Student: The target is an ABC-2 type transport system ATP-binding protein from Lewinellaceae: MVVRNLTRSFGTMPVLRGVDLDLPAGTVHGIVGHNGAGKTTLFRCLAGLLDCRGDIQPRPAEVRTRIGFLPTDPSFPSYVTGWEYLKLCCAARQLPTEDFADQNLFDLPLDRYAEDYSTGMKKKLALFGLLVQQNDLYLLDEPFNGVDIQSNLLMQALLRRLRERGKTVLLSSHVFAGLRENCDAISVLRDGRIERTVSPDAYDSLEKELRDYVVGARLDRLRID

The starting binder is a nanobody: QVQLVETGGGLVQAGGSLRLSCAASGNIDSILTYGWYRQAPGKQRELVAAIDVAGFTFYADSVQGRFTISRDNAKNAVYLQMNSLTPEDTAVYFCNANNADLFRPAPVPEYWGQGTQVTVSS

Numbering each chain sequentially, how does it sit?

Tutor: In CDR3, L102, F103 and P105 cover a largely hydrophobic target patch including F76, Y85 and L88, while D101 pairs with target R64. CDR2's F58 rests on a target helix, and framework Y37, R45 and W112 gather around target Y79. All structures and outcomes here are computed rather than measured, so real binding may differ. We call the best design so far the template.

Student: Binder L102 lies against target L88. Does L102F make this a better binder?

Tutor: Yes, it is predicted to, and this becomes the template. Phenylalanine keeps that contact, perhaps covering the hydrophobic surface more fully.

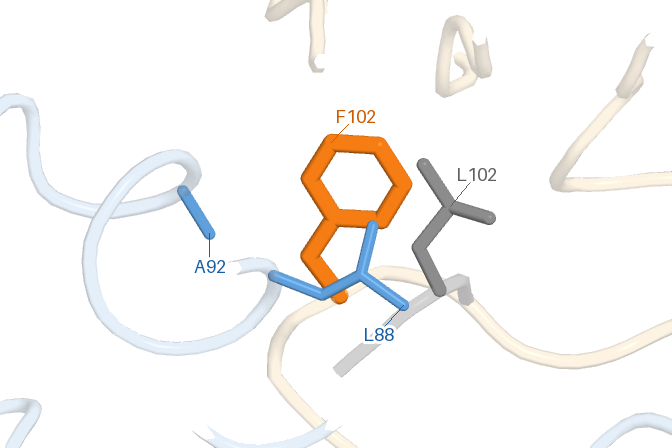
L102F beside target L88 and A92, with the old side chain gray, the new one orange and target residues blue. Throughout, dashed lines are the polar contacts of just the one model drawn; a bond that most other predictions lack is treated as absent in the text.

Student: Binder R104 hydrogen-bonds to target A47's backbone and touches L49, near the target's positive R64. Would R104N tighten or loosen the grip?

Tutor: Neither, by prediction. Asparagine only grazes target L49 and F69, so lost contacts may cancel the relief from repulsion.

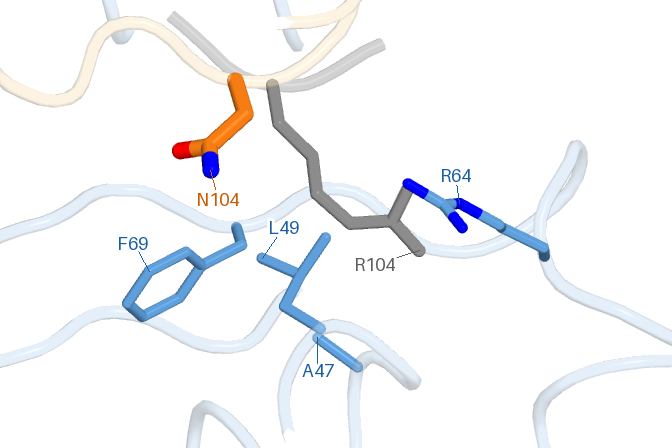
R104N among target A47, L49, R64 and F69.

Student: Binder P105 contacts target S75, F76, Y85 and A126; A106 brushes target P71 and S75; E110 hydrogen-bonds to target S78. Does combining P105Q, A106I and E110H favour or disfavour binding?

Tutor: It strongly disfavours predicted binding. No reliable arrangement emerges, and we cannot blame any single mutation.

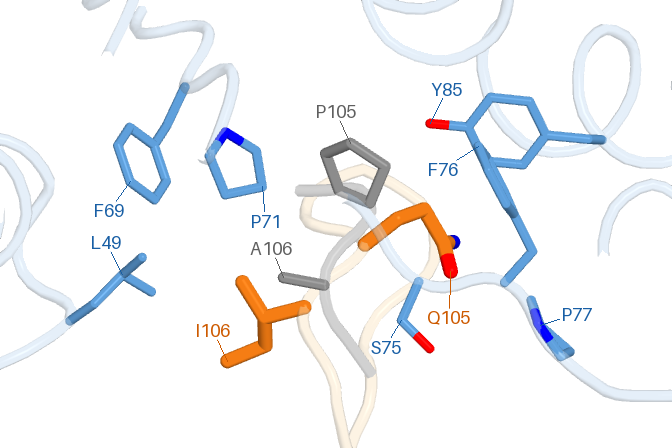
P105Q and A106I near target P71, S75, F76 and Y85.

Student: Binder F58 rests on target K87 and L88. For F58P, which way does binding move?

Tutor: Sharply downward in the prediction, with the binder's placement uncertain. Proline removes the aromatic surface and may distort the binder's strand.

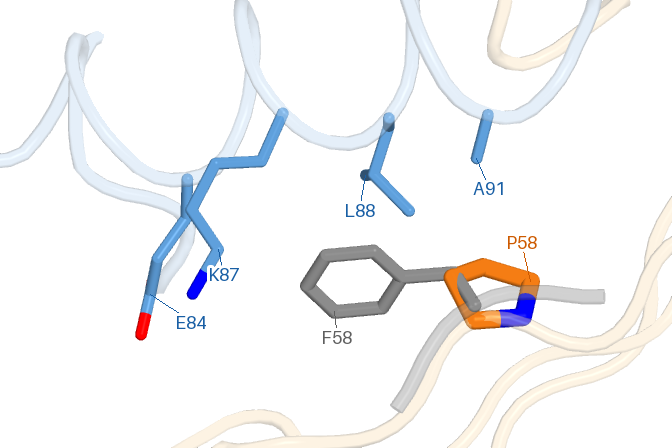
F58P opposite target E84, K87, L88 and A91.

Student: Binder E110 hydrogen-bonds to both backbone and side chain of target S78. If we make E110Y, do we lose affinity?

Tutor: Yes, predicted affinity falls steeply, leaving no convincing complex. Bulky tyrosine probably cannot reproduce those bonds.

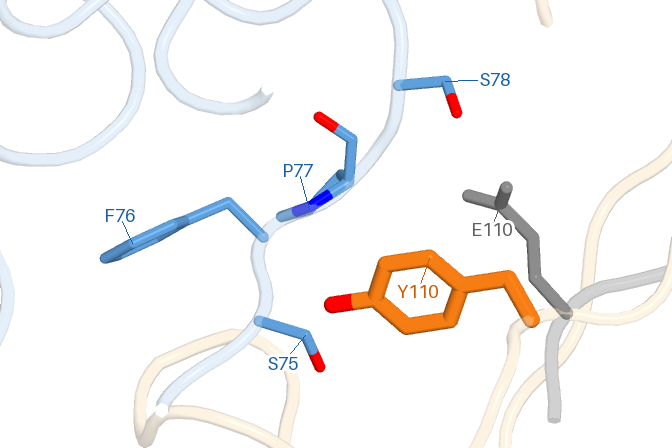
E110Y beside target S75, F76, P77 and S78.

Student: Binder P105 touches target F76, Y85 and A126, sharing a backbone hydrogen bond with S75. Does P105I make a better binder?

Tutor: No, it is predicted to be about the same. Isoleucine meets target S75, F76 and Y85, and that packing may offset the missing bond.

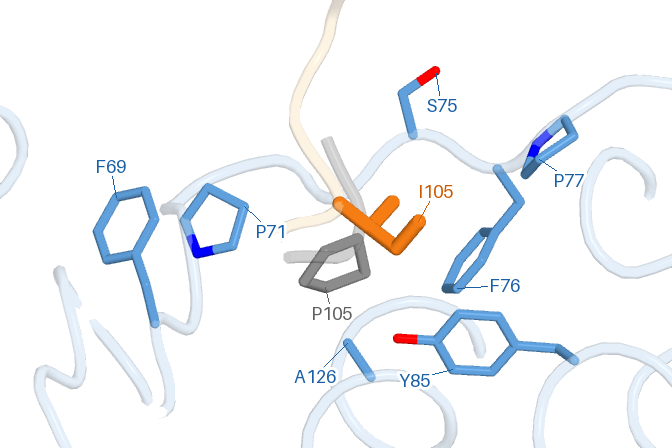
P105I among target S75, F76, Y85 and A126.

Student: Back at binder E110, bonded to target S78, would E110P tighten or loosen the grip?

Tutor: Loosen it greatly, as modelled, with no dependable placement. Proline lacks a polar side chain for those bonds and may also bend the loop.

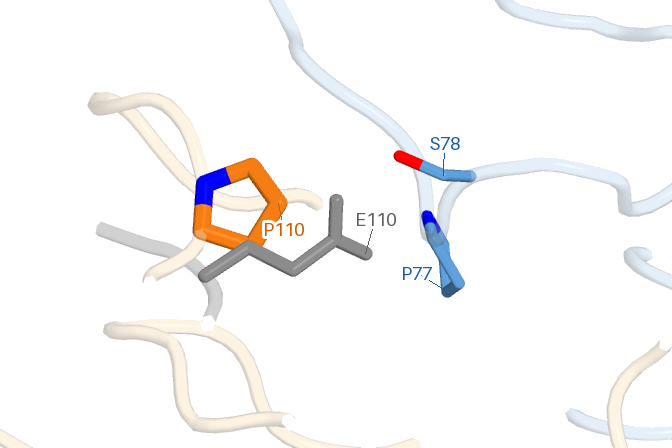
E110P beside target P77 and S78.

Student: Binder R104 still contacts target A47 and L49, close to R64. Comment on whether R104M favours or disfavours binding.

Tutor: It is expected to do neither. Methionine lies against target A47 and L49, apparently trading a hydrogen bond for packing without repulsion.

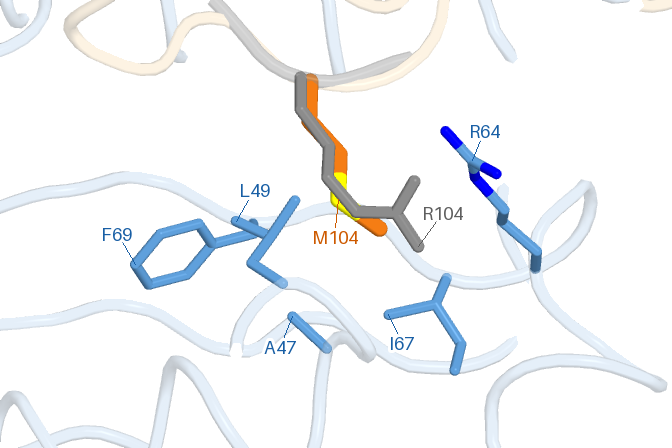
R104M among target A47, L49 and R64.

Student: In the template, F103 presses against target R64, T65, A92 and R93. For F103G, what is the direction of any change?

Tutor: Upward: predicted binding improves, and F103G joins L102F in the template. Glycine's backbone hydrogen-bonds to target Y85; binder F102 gains target A91, while binder P105 loses target Y85. Removing the ring may let the loop settle more comfortably.

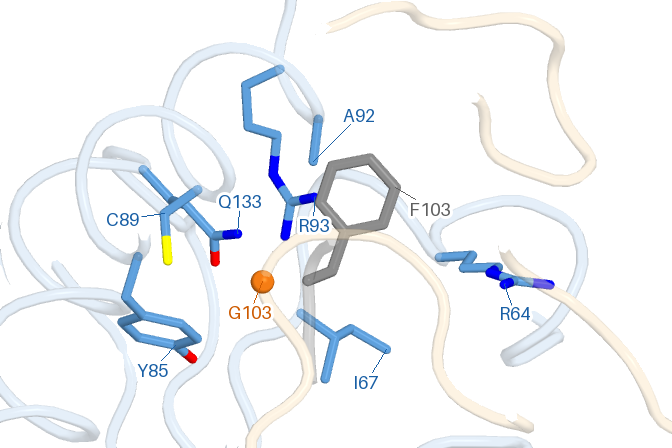
F103G near target R64, Y85, A92 and R93.

Student: Binder F102 now covers target L88, A91 and A92. If we make F102D, do we lose affinity?

Tutor: Yes, computed affinity drops heavily, and no trustworthy complex results. Burying a charge against this nonpolar helix face is probably costly.

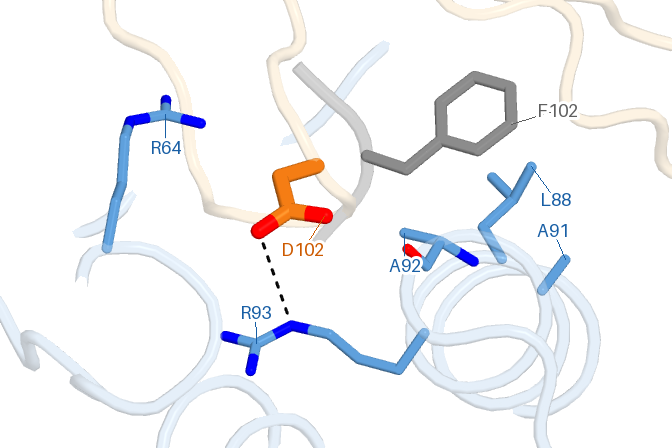
F102D facing target L88, A91 and A92.

Student: Binder E110 touches target P77 and bonds to S78. Categorise E110Q: affinity-enhancing, affinity-reducing or affinity-neutral.

Tutor: Affinity-neutral by prediction, so the template keeps glutamate. Glutamine preserves the bonds and the P77 contact. Given the tyrosine and proline results, reach and hydrogen bonding seem more important than charge.

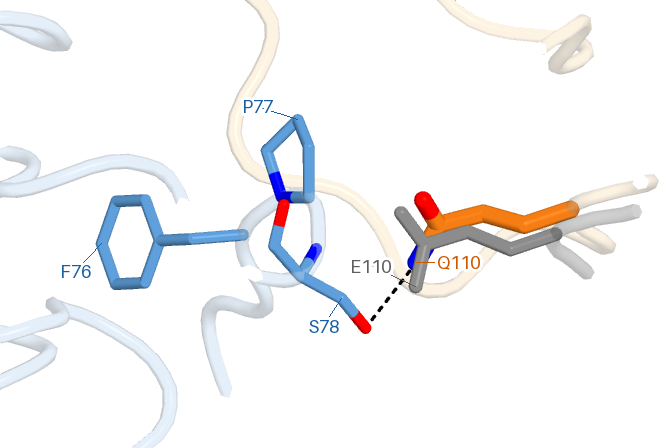
E110Q beside target F76, P77 and S78.

Student: Binder D52 has no consistent partner, F56 touches target A92 and Q94, and R104 sits near target R64. Do D52T, F56G and R104A together make a better binder?

Tutor: Yes, the prediction says so, and all three enter the template. T52 meets target A92, G56 skims target A91 and Q94, and A104 rests on target F69. Binder A54's backbone also bonds to target Q94. Reduced bulk and repulsion may help, but the contributions cannot be separated.

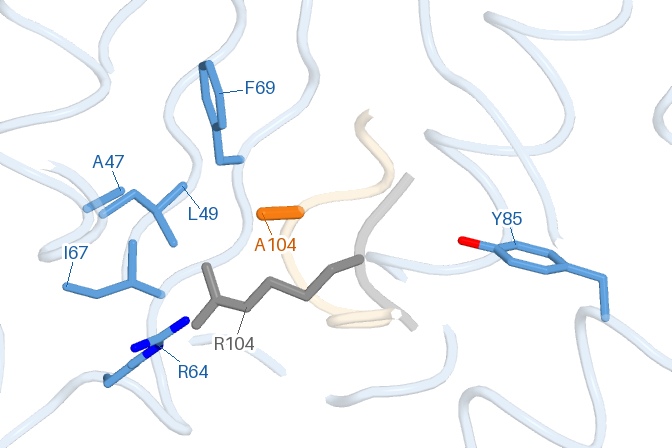
R104A among target L49, R64 and F69.

Student: Binder D101 forms a salt bridge with target R64. Would D101Y tighten or loosen the grip?

Tutor: Neither is expected. Tyrosine leans on target L49 and R64 and hydrogen-bonds to the latter's backbone, plausibly compensating for the bridge.

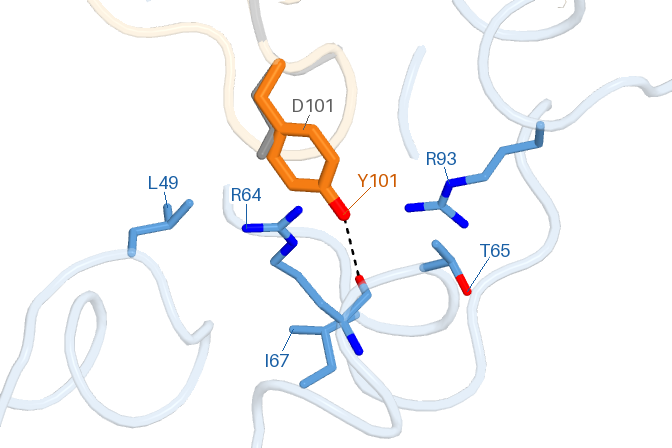
D101Y near target L49 and R64.

Student: Binder A50 hardly reaches target L88. Does A50I favour or disfavour binding?

Tutor: It disfavours modelled binding. Isoleucine does pack against that leucine, but binder Y37 and T52 lose target V80 and A92 respectively. The added bulk may wedge the surfaces apart.

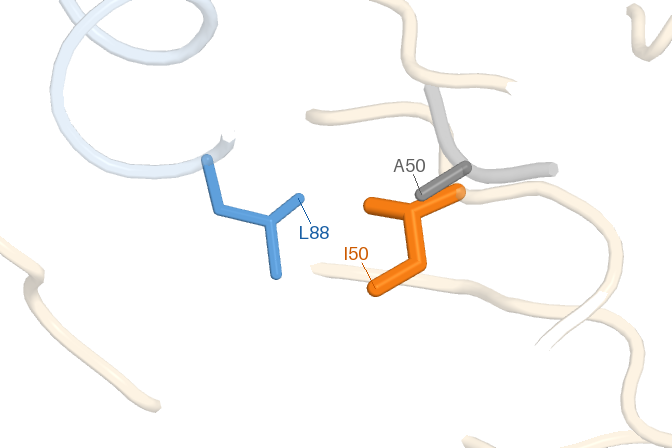
A50I opposite target L88.

Student: Binder A50 grazes target L88; F102 contacts target P77, Y85, L88, C89 and A92; G103 shares a backbone hydrogen bond with target F69. For A50T, F102V and G103P together, which way does binding go?

Tutor: Downward: predicted binding deteriorates greatly. T50 meets target L88, V102 retains only target Y85 and C89, and P103 touches target L130 but loses the backbone bond. Valine's smaller surface and proline's missing amide hydrogen could both matter, though no mutation is isolated.

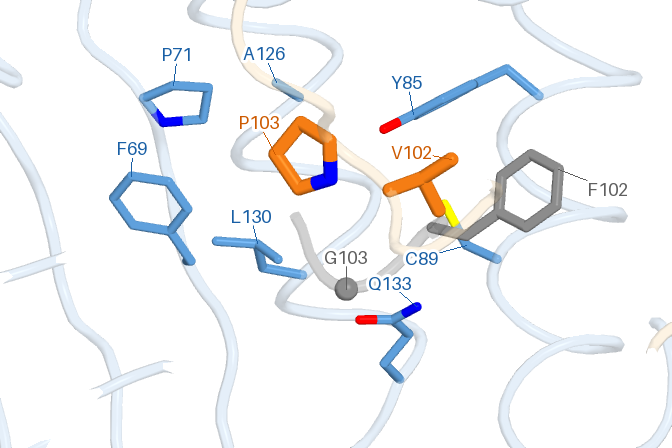
F102V and G103P near target F69, Y85, C89 and L130.

Student: Binder F58 spans target E84, K87 and L88. If we make F58R, do we lose affinity?

Tutor: Yes, predicted affinity falls, although arginine contacts target K87, L88 and A91 and hydrogen-bonds to T97. Those contacts alone do not explain it; positive charge beside the lysine may be unfavourable.

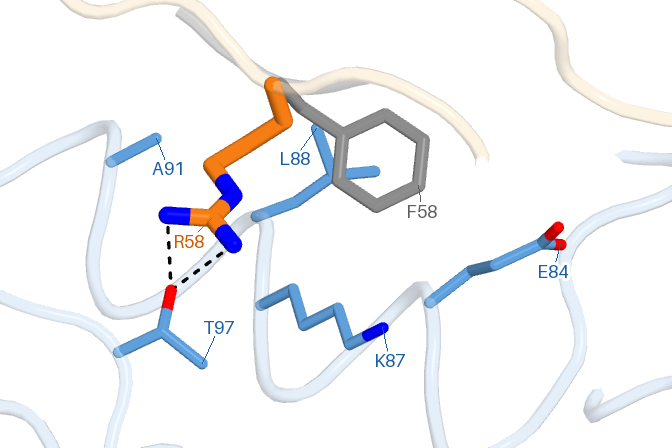
F58R beside target E84, K87, L88, A91 and T97.

Student: Binder A100 just brushes target P77. Is A100F affinity-enhancing, affinity-reducing or affinity-neutral?

Tutor: Affinity-enhancing, as computed, and it joins the template. The ring nestles against target S75, F76, P77 and Y85, probably filling space that alanine leaves empty. Binder L47 also gains target L88.

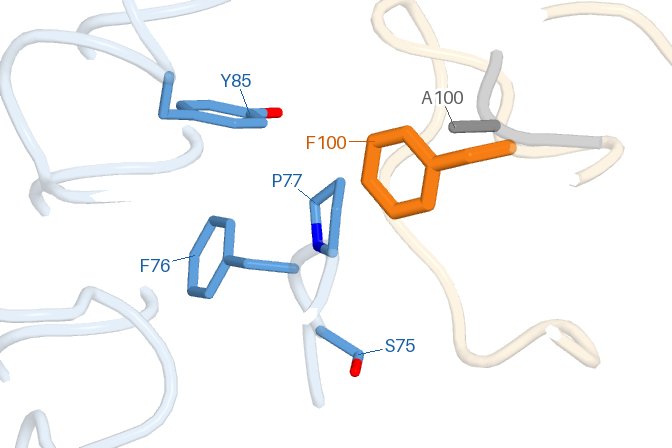
A100F among target S75, F76, P77 and Y85.

Student: Which design is best overall?

Tutor: The one carrying D52T, F56G, A100F, L102F, F103G and R104A, predicted to bind far better than the start: QVQLVETGGGLVQAGGSLRLSCAASGNIDSILTYGWYRQAPGKQRELVAAITVAGGTFYADSVQGRFTISRDNAKNAVYLQMNSLTPEDTAVYFCNANNFDFGAPAPVPEYWGQGTQVTVSS

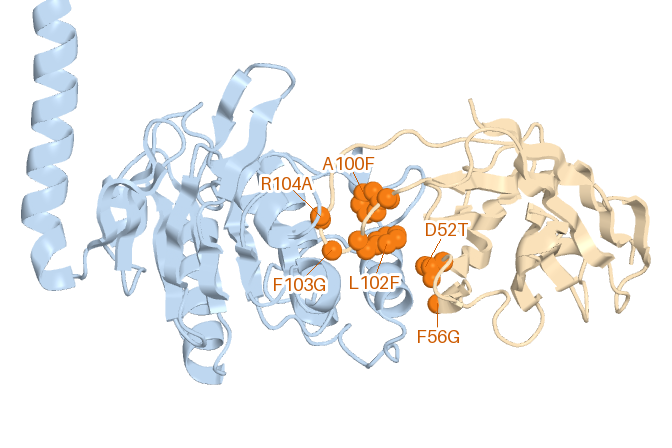
The final complex, with the target pale blue, the binder pale orange and side chains that differ from the start as orange spheres.

Student: What does this target want from a binder?

Tutor: The predictions favour phenylalanines at binder positions 58, 100 and 102, covering the target's loop around P77 and helix around Y85 and L88. They favour glycine at binder 103, and glutamate or glutamine at 110 to hydrogen-bond with target S78. The framework keeps its cluster around target Y79 and its D61 salt bridge to target K87.

Binder positions 101, 104 and 105 are more tolerant: 101 accepts aspartate or tyrosine, 104 needs no positive charge, and 105 accepts proline or isoleucine. The predictions argue against isoleucine's bulk at 50, proline or arginine at 58, aspartate at 102, and tyrosine or proline at 110.